Designing a minibinder for RegX3

The target is the sensory transduction protein RegX3 from Micrococcales.

Target sequence: MIDLARREVHLDGDSLNLTFKEFELLNYLVENGTRTVGRDELLEGLWRNAEEVPNERTIDVHIRRLRSKLGRLANTVRTVRGQGYRFYEHPEVIVWAAPEYSI

Starting binder sequence: SKAAVQRFAKRLTRRAYRLAVVFKKKYPTPENDRELLGLVYGHEDAAKAVRKQIGKLSEAELKRLLRAAFLRFLRNLKAFRPRARRRARRAAQQ

Predicted starting complex, target first:
Amino acid sequence: MIDLARREVHLDGDSLNLTFKEFELLNYLVENGTRTVGRDELLEGLWRNAEEVPNERTIDVHIRRLRSKLGRLANTVRTVRGQGYRFYEHPEVIVWAAPEYSI
Amino acid sequence: SKAAVQRFAKRLTRRAYRLAVVFKKKYPTPENDRELLGLVYGHEDAAKAVRKQIGKLSEAELKRLLRAAFLRFLRNLKAFRPRARRRARRAAQQ
């Protein structure tokens, strides 16, 4: 279960201990789950305000850490060779959206 | 054993998640999403409360309590369905 409003991820009823960046990475992929997201786009989206933007390998390290924490659901976050990463729906994964701003 | 109770609790929670995915897709409204989320959290809290009794209660009693929590979730889901259907139909007509 992924609760975007509360910024919580539960695996089989247990809260996952995601770092801020790991959650932001997952959230970005979930919100863009209809397409593959490139490493350049992920760097721009997650490190926009950083004084030093890390290299693209930083994305791969964070993906690896995120997948390790997702455990048996790691295949919801997949590498698309030569293109980036993509979130895939899973019958046990519910995404609860953050409230939409009406302005 | 502790491991057996934890595996049984996880299996029941996976079933709860599978049902919630189906209901969320079938009856998609903000009101339905809020109520359904509450039912899912309610099951998680109940299952967690039972798991906190590991070491204090027998495996058989713990599994009985986990089944009871899951049956309560199913009962609440059954009661939710008529409201969810009506809300989804009203939303689809707008």

All structures and outcomes here come from a computational model, so they are plausible predictions that no measurement has confirmed.

1. Q: What happens when the starting binder receives R18E and A20G in helix 1, plus D33S in helix 2? A: Predicted affinity falls sharply, and the starting design remains the incumbent, the best so far. Its Arg18 forms a salt bridge with target Glu92, while Ala20 and Asp33 rest against target Ile94 and Trp96, respectively. The mutant cannot be placed reliably on the target. Glutamate may repel Glu92 and glycine may loosen the helix, but the three effects cannot be separated.

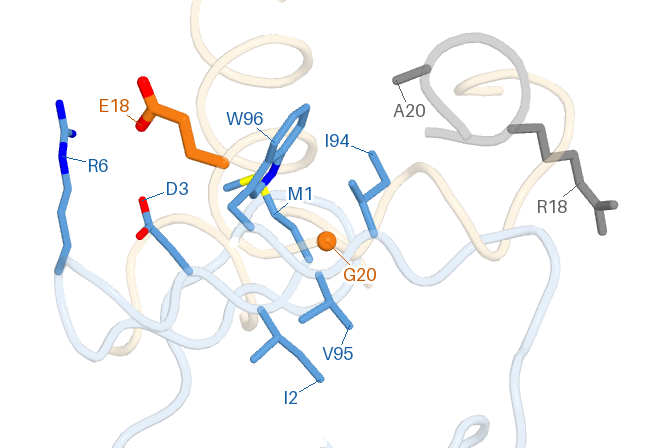
R18E and A20G, overlaid on the earlier design's pose, with old side chains gray, new ones orange and target residues, including Ile94 and Trp96, blue. These views use one predicted model apiece and draw its polar contacts as dashes; only those that persist from model to model count as bonds in the text.

2. Q: How does A20S fare alone? A: It scores far below the incumbent. The methyl group of binder Ala20 touches target Ile94, and with serine the model finds no convincing binding arrangement. A hydroxyl is a small addition, but it is probably costly to bury beside a hydrophobic side chain.

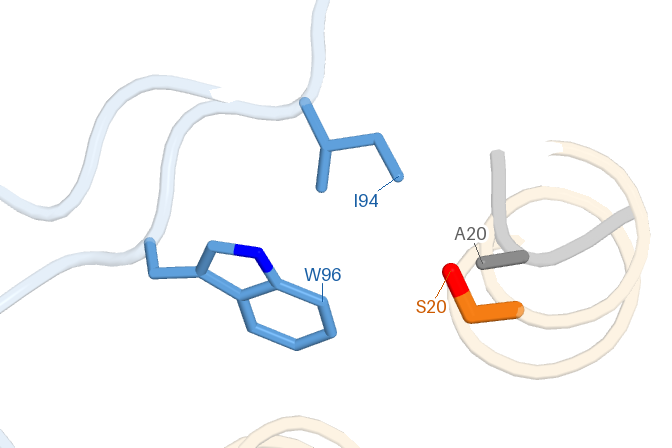
A20S beside target Ile94 and Trp96.

3. Q: What comes of combining F8L and R18K in helix 1 with E44M in helix 2? A: Predicted affinity rises, and all three pass into a new incumbent. Binder position 8 makes no steady target contact before or after. Lys18 still lies against target Glu92 but lacks arginine's salt bridge. Met44 gives up glutamate's hydrogen bond to target His10 while staying against His10 and Gly13. Elsewhere, binder Lys10 gains a salt bridge to target Asp14, and binder Tyr17 leaves target Asp12, Gly13 and Ile94 to touch and hydrogen-bond with Trp96. An uncharged methionine may suit this generally acidic surface better than glutamate, though no single replacement can be credited.

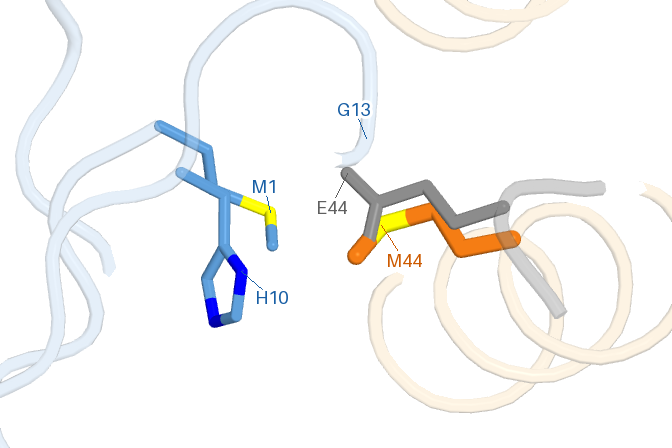
E44M with target Met1, His10 and Gly13.

4. Q: Where do K18E and K25R in helix 1, with Y41R in helix 2, leave the design? A: The mutant is far inferior by the score. In the incumbent, Tyr41 lies against target Met1, Arg6 and His10 and hydrogen-bonds to Asp3 and His10. Binder Lys18 meets target Glu92, and Lys25 grazes target Ile94. The mutant's placement is uncertain, but like charges are plausible culprits: Glu18 would face Glu92, and Arg41 would approach Arg6.

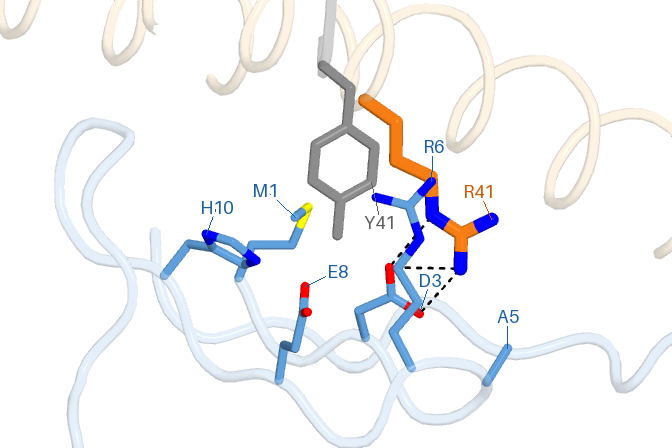
Y41R among target Met1, Asp3, Arg6 and His10.

5. Q: What does V21E do in helix 1? A: It is expected to reduce affinity greatly. Binder Val21 makes a nonpolar contact with target Ile94. Glutamate reaches both Ile94 and Pro91, while binder Tyr17 trades target Glu92 and Trp96 for a hydrogen bond to the Gly13 backbone. The likely cost is a carboxylate pressed against nonpolar residues that cannot replace the water it sheds.

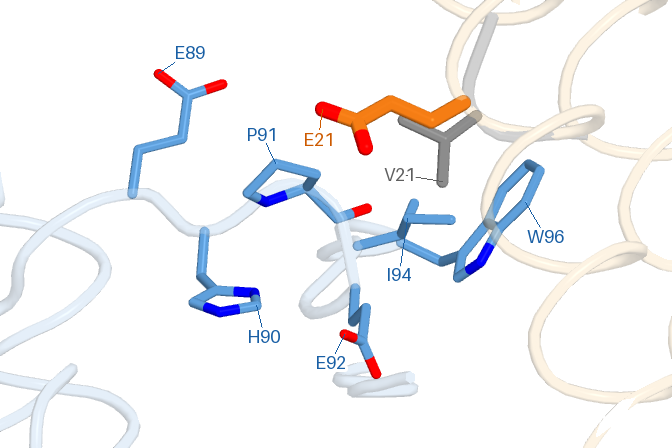
V21E near target Pro91, Glu92 and Ile94.

6. Q: Suppose helix 1 takes Y17S and A20T, and helix 2 takes D33F. What follows? A: Predicted affinity falls steeply. The incumbent's Tyr17 spans target Met1, Glu92 and Trp96, with a hydrogen bond to the last. Binder Ala20 brushes that tryptophan and Asp33 rests on it. No dependable complex emerges for the mutant. Serine cannot cover the surface that tyrosine does, and threonine may repeat serine's problem at position 20, but each replacement's share is unknown.

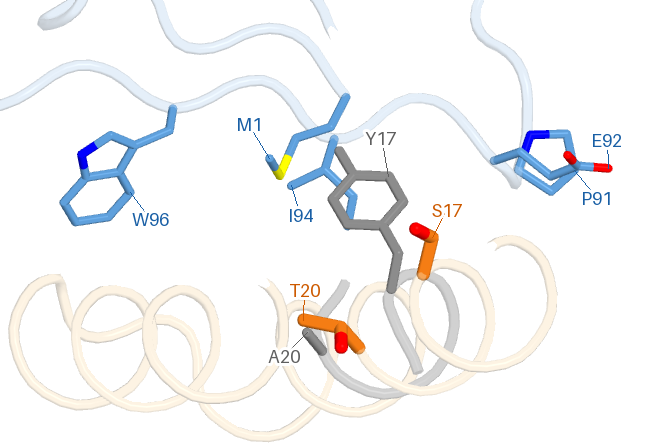
Y17S and A20T with target Met1, Glu92, Ile94 and Trp96.

7. Q: Does D33E, which lengthens the side chain by one carbon, make a difference? A: The mutant scores about level with the incumbent, which is kept. Binder Asp33 touches target Trp96, whereas Glu33 touches target Ala98. The contact between this position and the tryptophan therefore seems dispensable, at least while the negative charge remains.

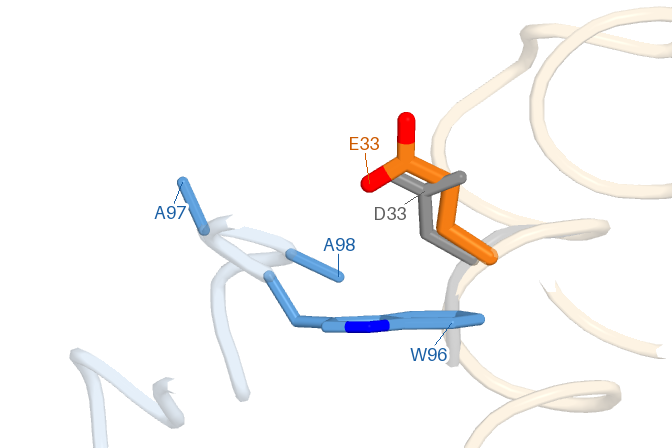
D33E alongside target Trp96, Ala97 and Ala98.

8. Q: How does the binder respond to R14K in helix 1? A: Its predicted affinity falls a long way. Binder Arg14 forms salt bridges with target Asp12 and Glu92, despite lying against the positive target Arg72. With lysine, the model cannot settle on a binding position. Charge alone appears insufficient, perhaps because arginine's broad guanidinium group engages the acids in a way that a single amino group cannot.

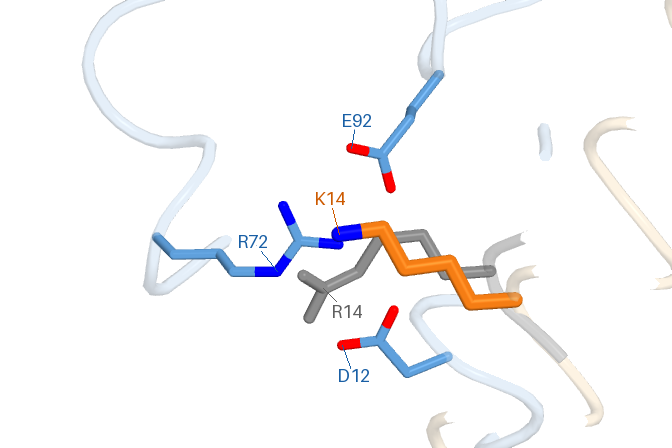
R14K with target Asp12, Arg72 and Glu92.

9. Q: What is the effect of K10Y, one turn earlier in that helix? A: This mutant lands far below the incumbent. Binder Lys10 leans on target Asp12 and forms a salt bridge with Asp14. Tyrosine keeps the first contact but offers Asp14 only a hydrogen bond. Binder Ala20, Lys24 and Tyr41 gain contacts, while Arg14, Tyr17 and Lys18 lose some. A positive charge probably serves these neighboring aspartates better than a neutral ring.

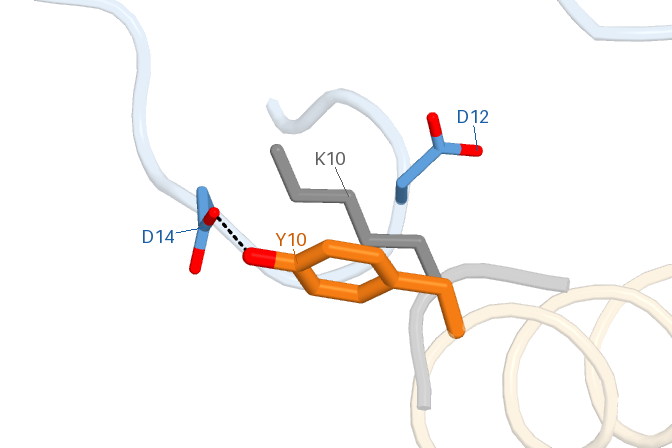
K10Y next to target Asp12 and Asp14.

10. Q: How does L37M in helix 2 compare? A: It is inferior by the score. Binder Leu37 touches target Met1 and Trp96, and methionine keeps Trp96 but exchanges Met1 for Asp3. That may be a poor trade, since a nonpolar side chain loses a hydrophobic partner and meets a charge it cannot balance.

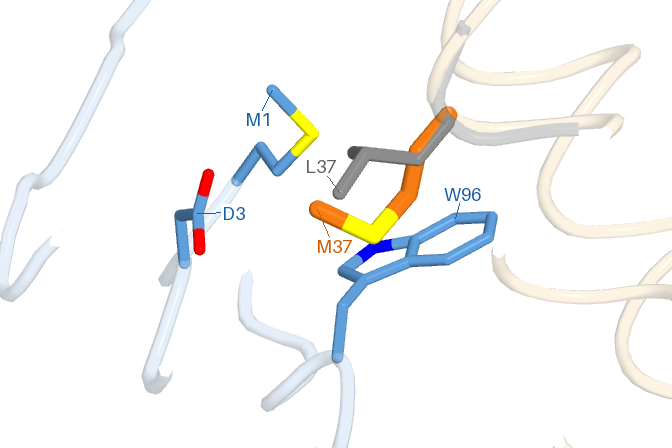
L37M with target Met1, Asp3 and Trp96.

11. Q: What does K25R do on its own? A: Predicted affinity is essentially unchanged, so the incumbent stays. Binder Lys25 only skims target Ile94, while arginine forms a salt bridge with target Glu89. Binder Arg34 meanwhile loses contact with target Pro99. A new salt bridge need not bring a net gain, and this result suggests that the fall in mutant 4 owes more to K18E, Y41R or both.

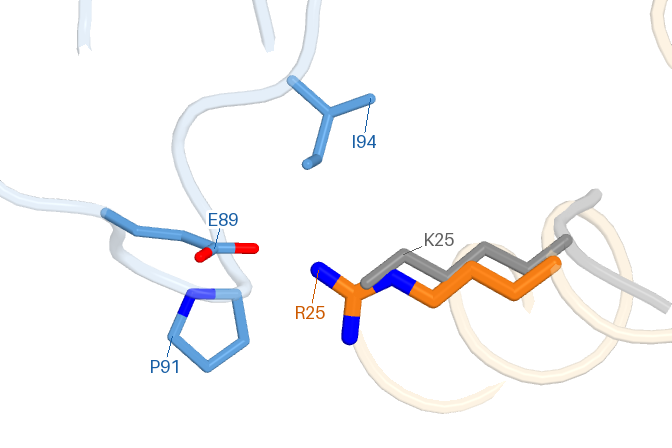
K25R near target Glu89, Pro91 and Ile94.

12. Q: And what about R14Q? A: A large reduction in affinity is expected. Binder Gln14 touches and hydrogen-bonds to target Asp12, but arginine's salt bridges to Asp12 and Glu92 are gone, as is the bridge from binder Lys10 to target Asp14. Any relief from repulsion by target Arg72 appears too small to repay the lost attraction.

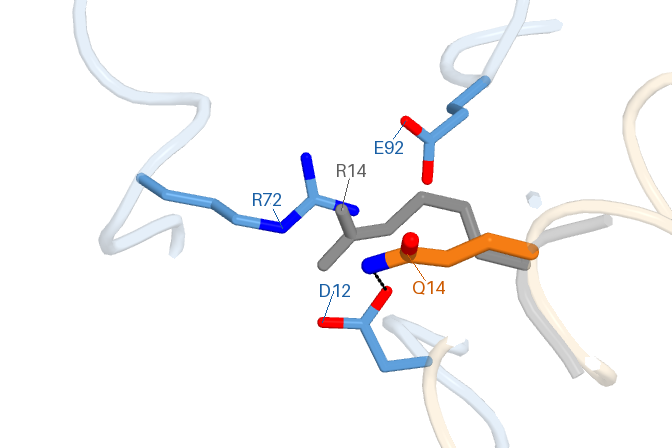
R14Q beside target Asp12, Arg72 and Glu92.

13. Q: What results from K24Q in helix 1, P28R in the following loop and E61A in helix 3? A: The mutant scores below the incumbent. Binder Lys24 lies across target Ile94 and Trp96. Glutamine retains Ile94 and hydrogen-bonds to the Val95 backbone, but loses Trp96. Binder Tyr17 also leaves target Trp96 and Glu92 for Asp12 and Gly13. Reduced coverage of the tryptophan may matter, although binder positions 28 and 61, which make no steady target contact in either design, could act through the fold.

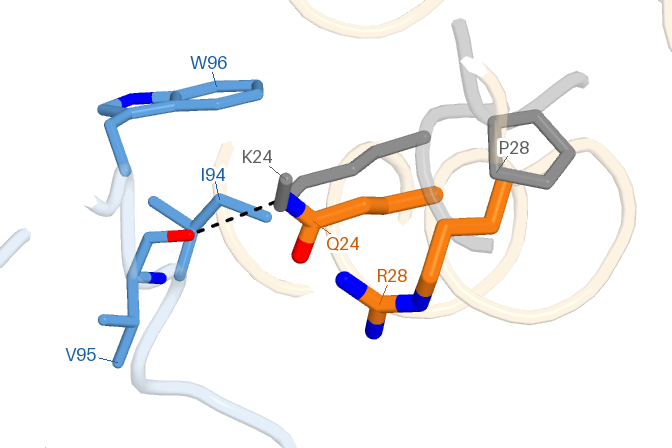
K24Q and P28R with target Ile94, Val95 and Trp96.

14. Q: Does L36V in helix 2 change the prediction? A: Yes, predicted affinity falls heavily. Binder Leu36 sits against target Trp96, and the valine mutant yields no trustworthy complex. Valine is also hydrophobic, but it is shorter and less favorable in helices, so it may fail to reach the indole ring or may unsettle helix 2.

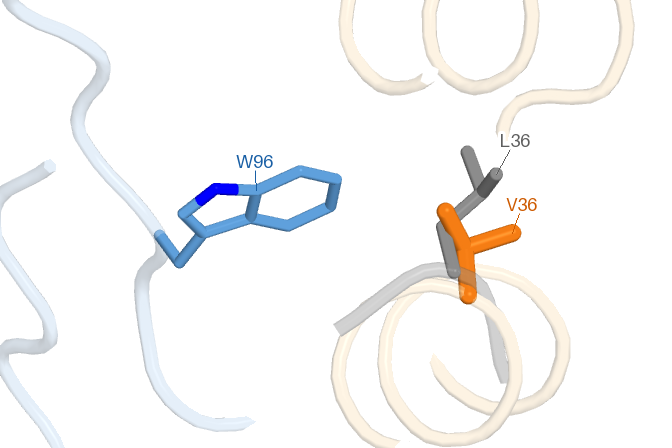
L36V beside target Trp96.

15. Q: Where does D33K rank? A: By the score it is greatly inferior to the incumbent. Binder Asp33 adjoins target Trp96, and the lysine mutant is too uncertainly placed to read its contacts. Since glutamate is tolerated here, reversing the charge may be the trouble, but the contacts do not show why.

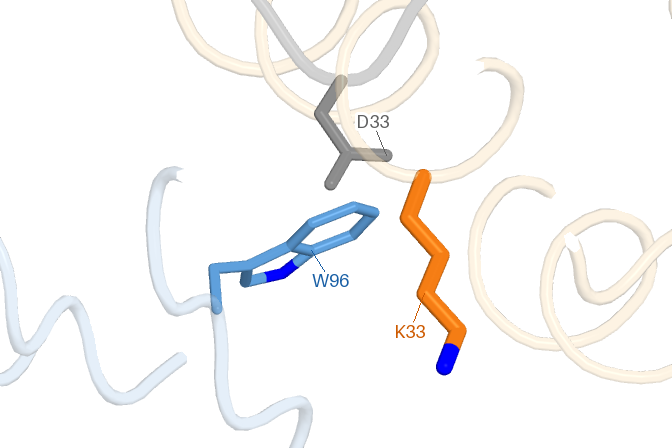
D33K with target Trp96.

16. Q: What happens with R11L in helix 1? A: It is expected to enhance affinity, and the mutant becomes the incumbent. Neither arginine nor leucine at binder position 11 has a steady contact with the target, so the interface does not explain the gain. An indirect effect on the binder's own structure is possible.

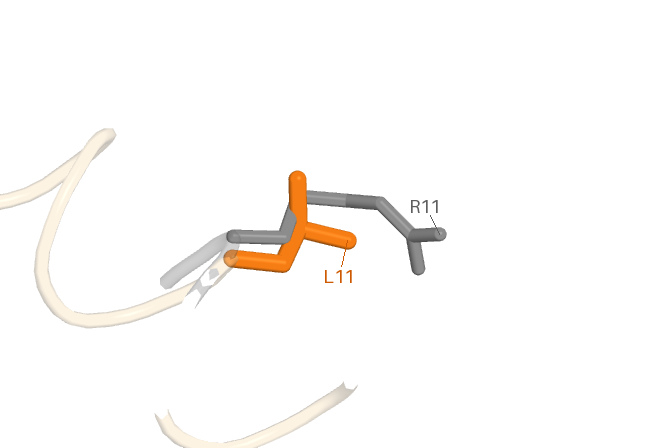
R11L, with no target residue near enough to draw.

17. Q: How does R14Y in helix 1 fare together with D33Q and R34L in helix 2? A: The combination scores far below the incumbent. There, binder Arg14 touches target Asp12, Arg72 and Glu92, with a salt bridge to Asp12. Binder Asp33 meets target Trp96, and Arg34 lightly brushes target Ala98 and Pro99. The model gives the mutant no reliable placement. Losing Arg14 is a reasonable suspect, given mutants 8 and 12, though the other replacements may contribute.

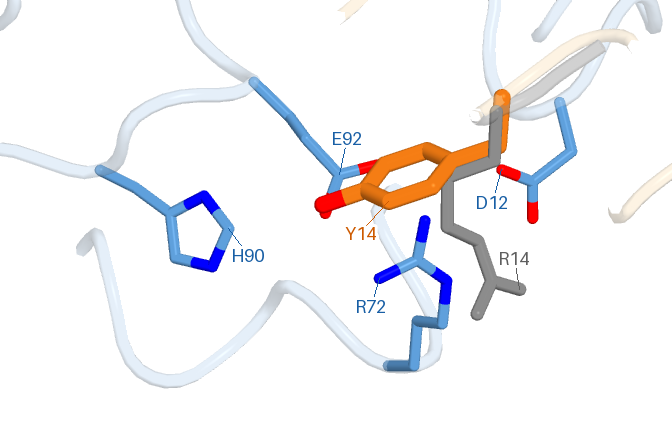
R14Y, overlaid on the earlier design's pose, with target Asp12, Arg72, His90 and Glu92.

18. Q: What does L37R do in helix 2? A: Predicted affinity rises sharply, making this mutant the incumbent. Binder Leu37 touches target Met1 and Trp96. Arginine gives up Met1, keeps Trp96 and forms a salt bridge with target Asp3, also lying against target Arg6 despite their like charges. It plausibly supplies the countercharge for Asp3 that methionine lacks in mutant 10. Binder Tyr17 shifts from target Glu92 and Trp96 back to Asp12, Gly13 and Ile94, although a similar shift accompanies a fall in mutant 13.

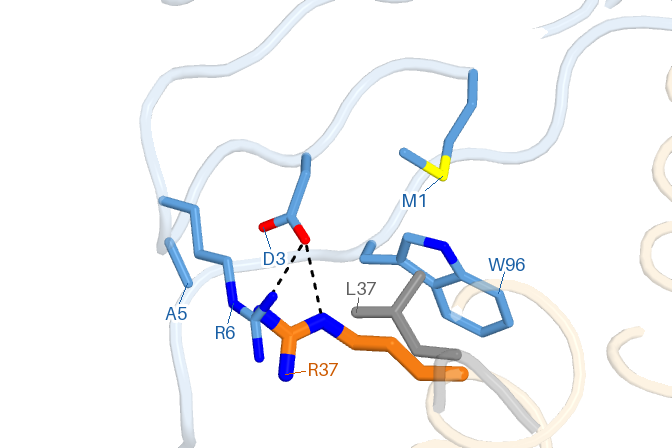
L37R among target Met1, Asp3, Arg6 and Trp96.

Mutant 18 is the best design overall. It carries F8L, R11L, R18K, L37R and E44M, scores far above the starting binder, and has a confidently predicted interface.

Final binder sequence: SKAAVQRLAKLLTRRAYKLAVVFKKKYPTPENDRELRGLVYGHMDAAKAVRKQIGKLSEAELKRLLRAAFLRFLRNLKAFRPRARRRARRAAQQ

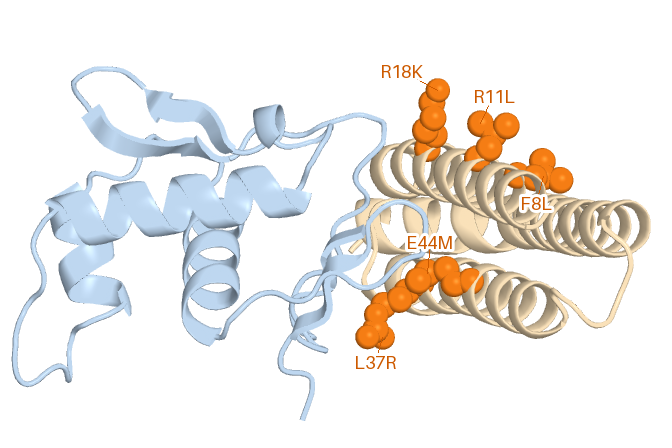
The whole final complex, with the target pale blue, the binder pale orange and side chains that differ from the start shown as orange spheres.

The predictions favor a binder that places positive side chains against particular target acids: Lys10 and Arg51 at target Asp14, Arg14 at target Asp12 and Glu92, and Arg37 at target Asp3. Shape matters too, since lysine does not substitute for arginine at position 14. Around target Ile94 and Trp96, they favor close, largely nonpolar contact from binder Ala20, Val21, Leu36, Val40 and the long side chain of Lys24. Binder Tyr17 and Tyr41 combine contact at target Met1 with hydrogen bonds to the Gly13 backbone and Asp3, respectively, and binder Met44 covers target Met1 and His10, though none of these three positions is tested alone. Leucine is preferred at binder position 11, away from the contacts.

The modelled results argue against polar or charged replacements at binder positions 20 and 21, valine at 36, methionine at 37, lysine at 33, and giving up Lys10 or Arg14. Glutamate at position 18, facing target Glu92, also looks best avoided, although that evidence comes only from combined replacements.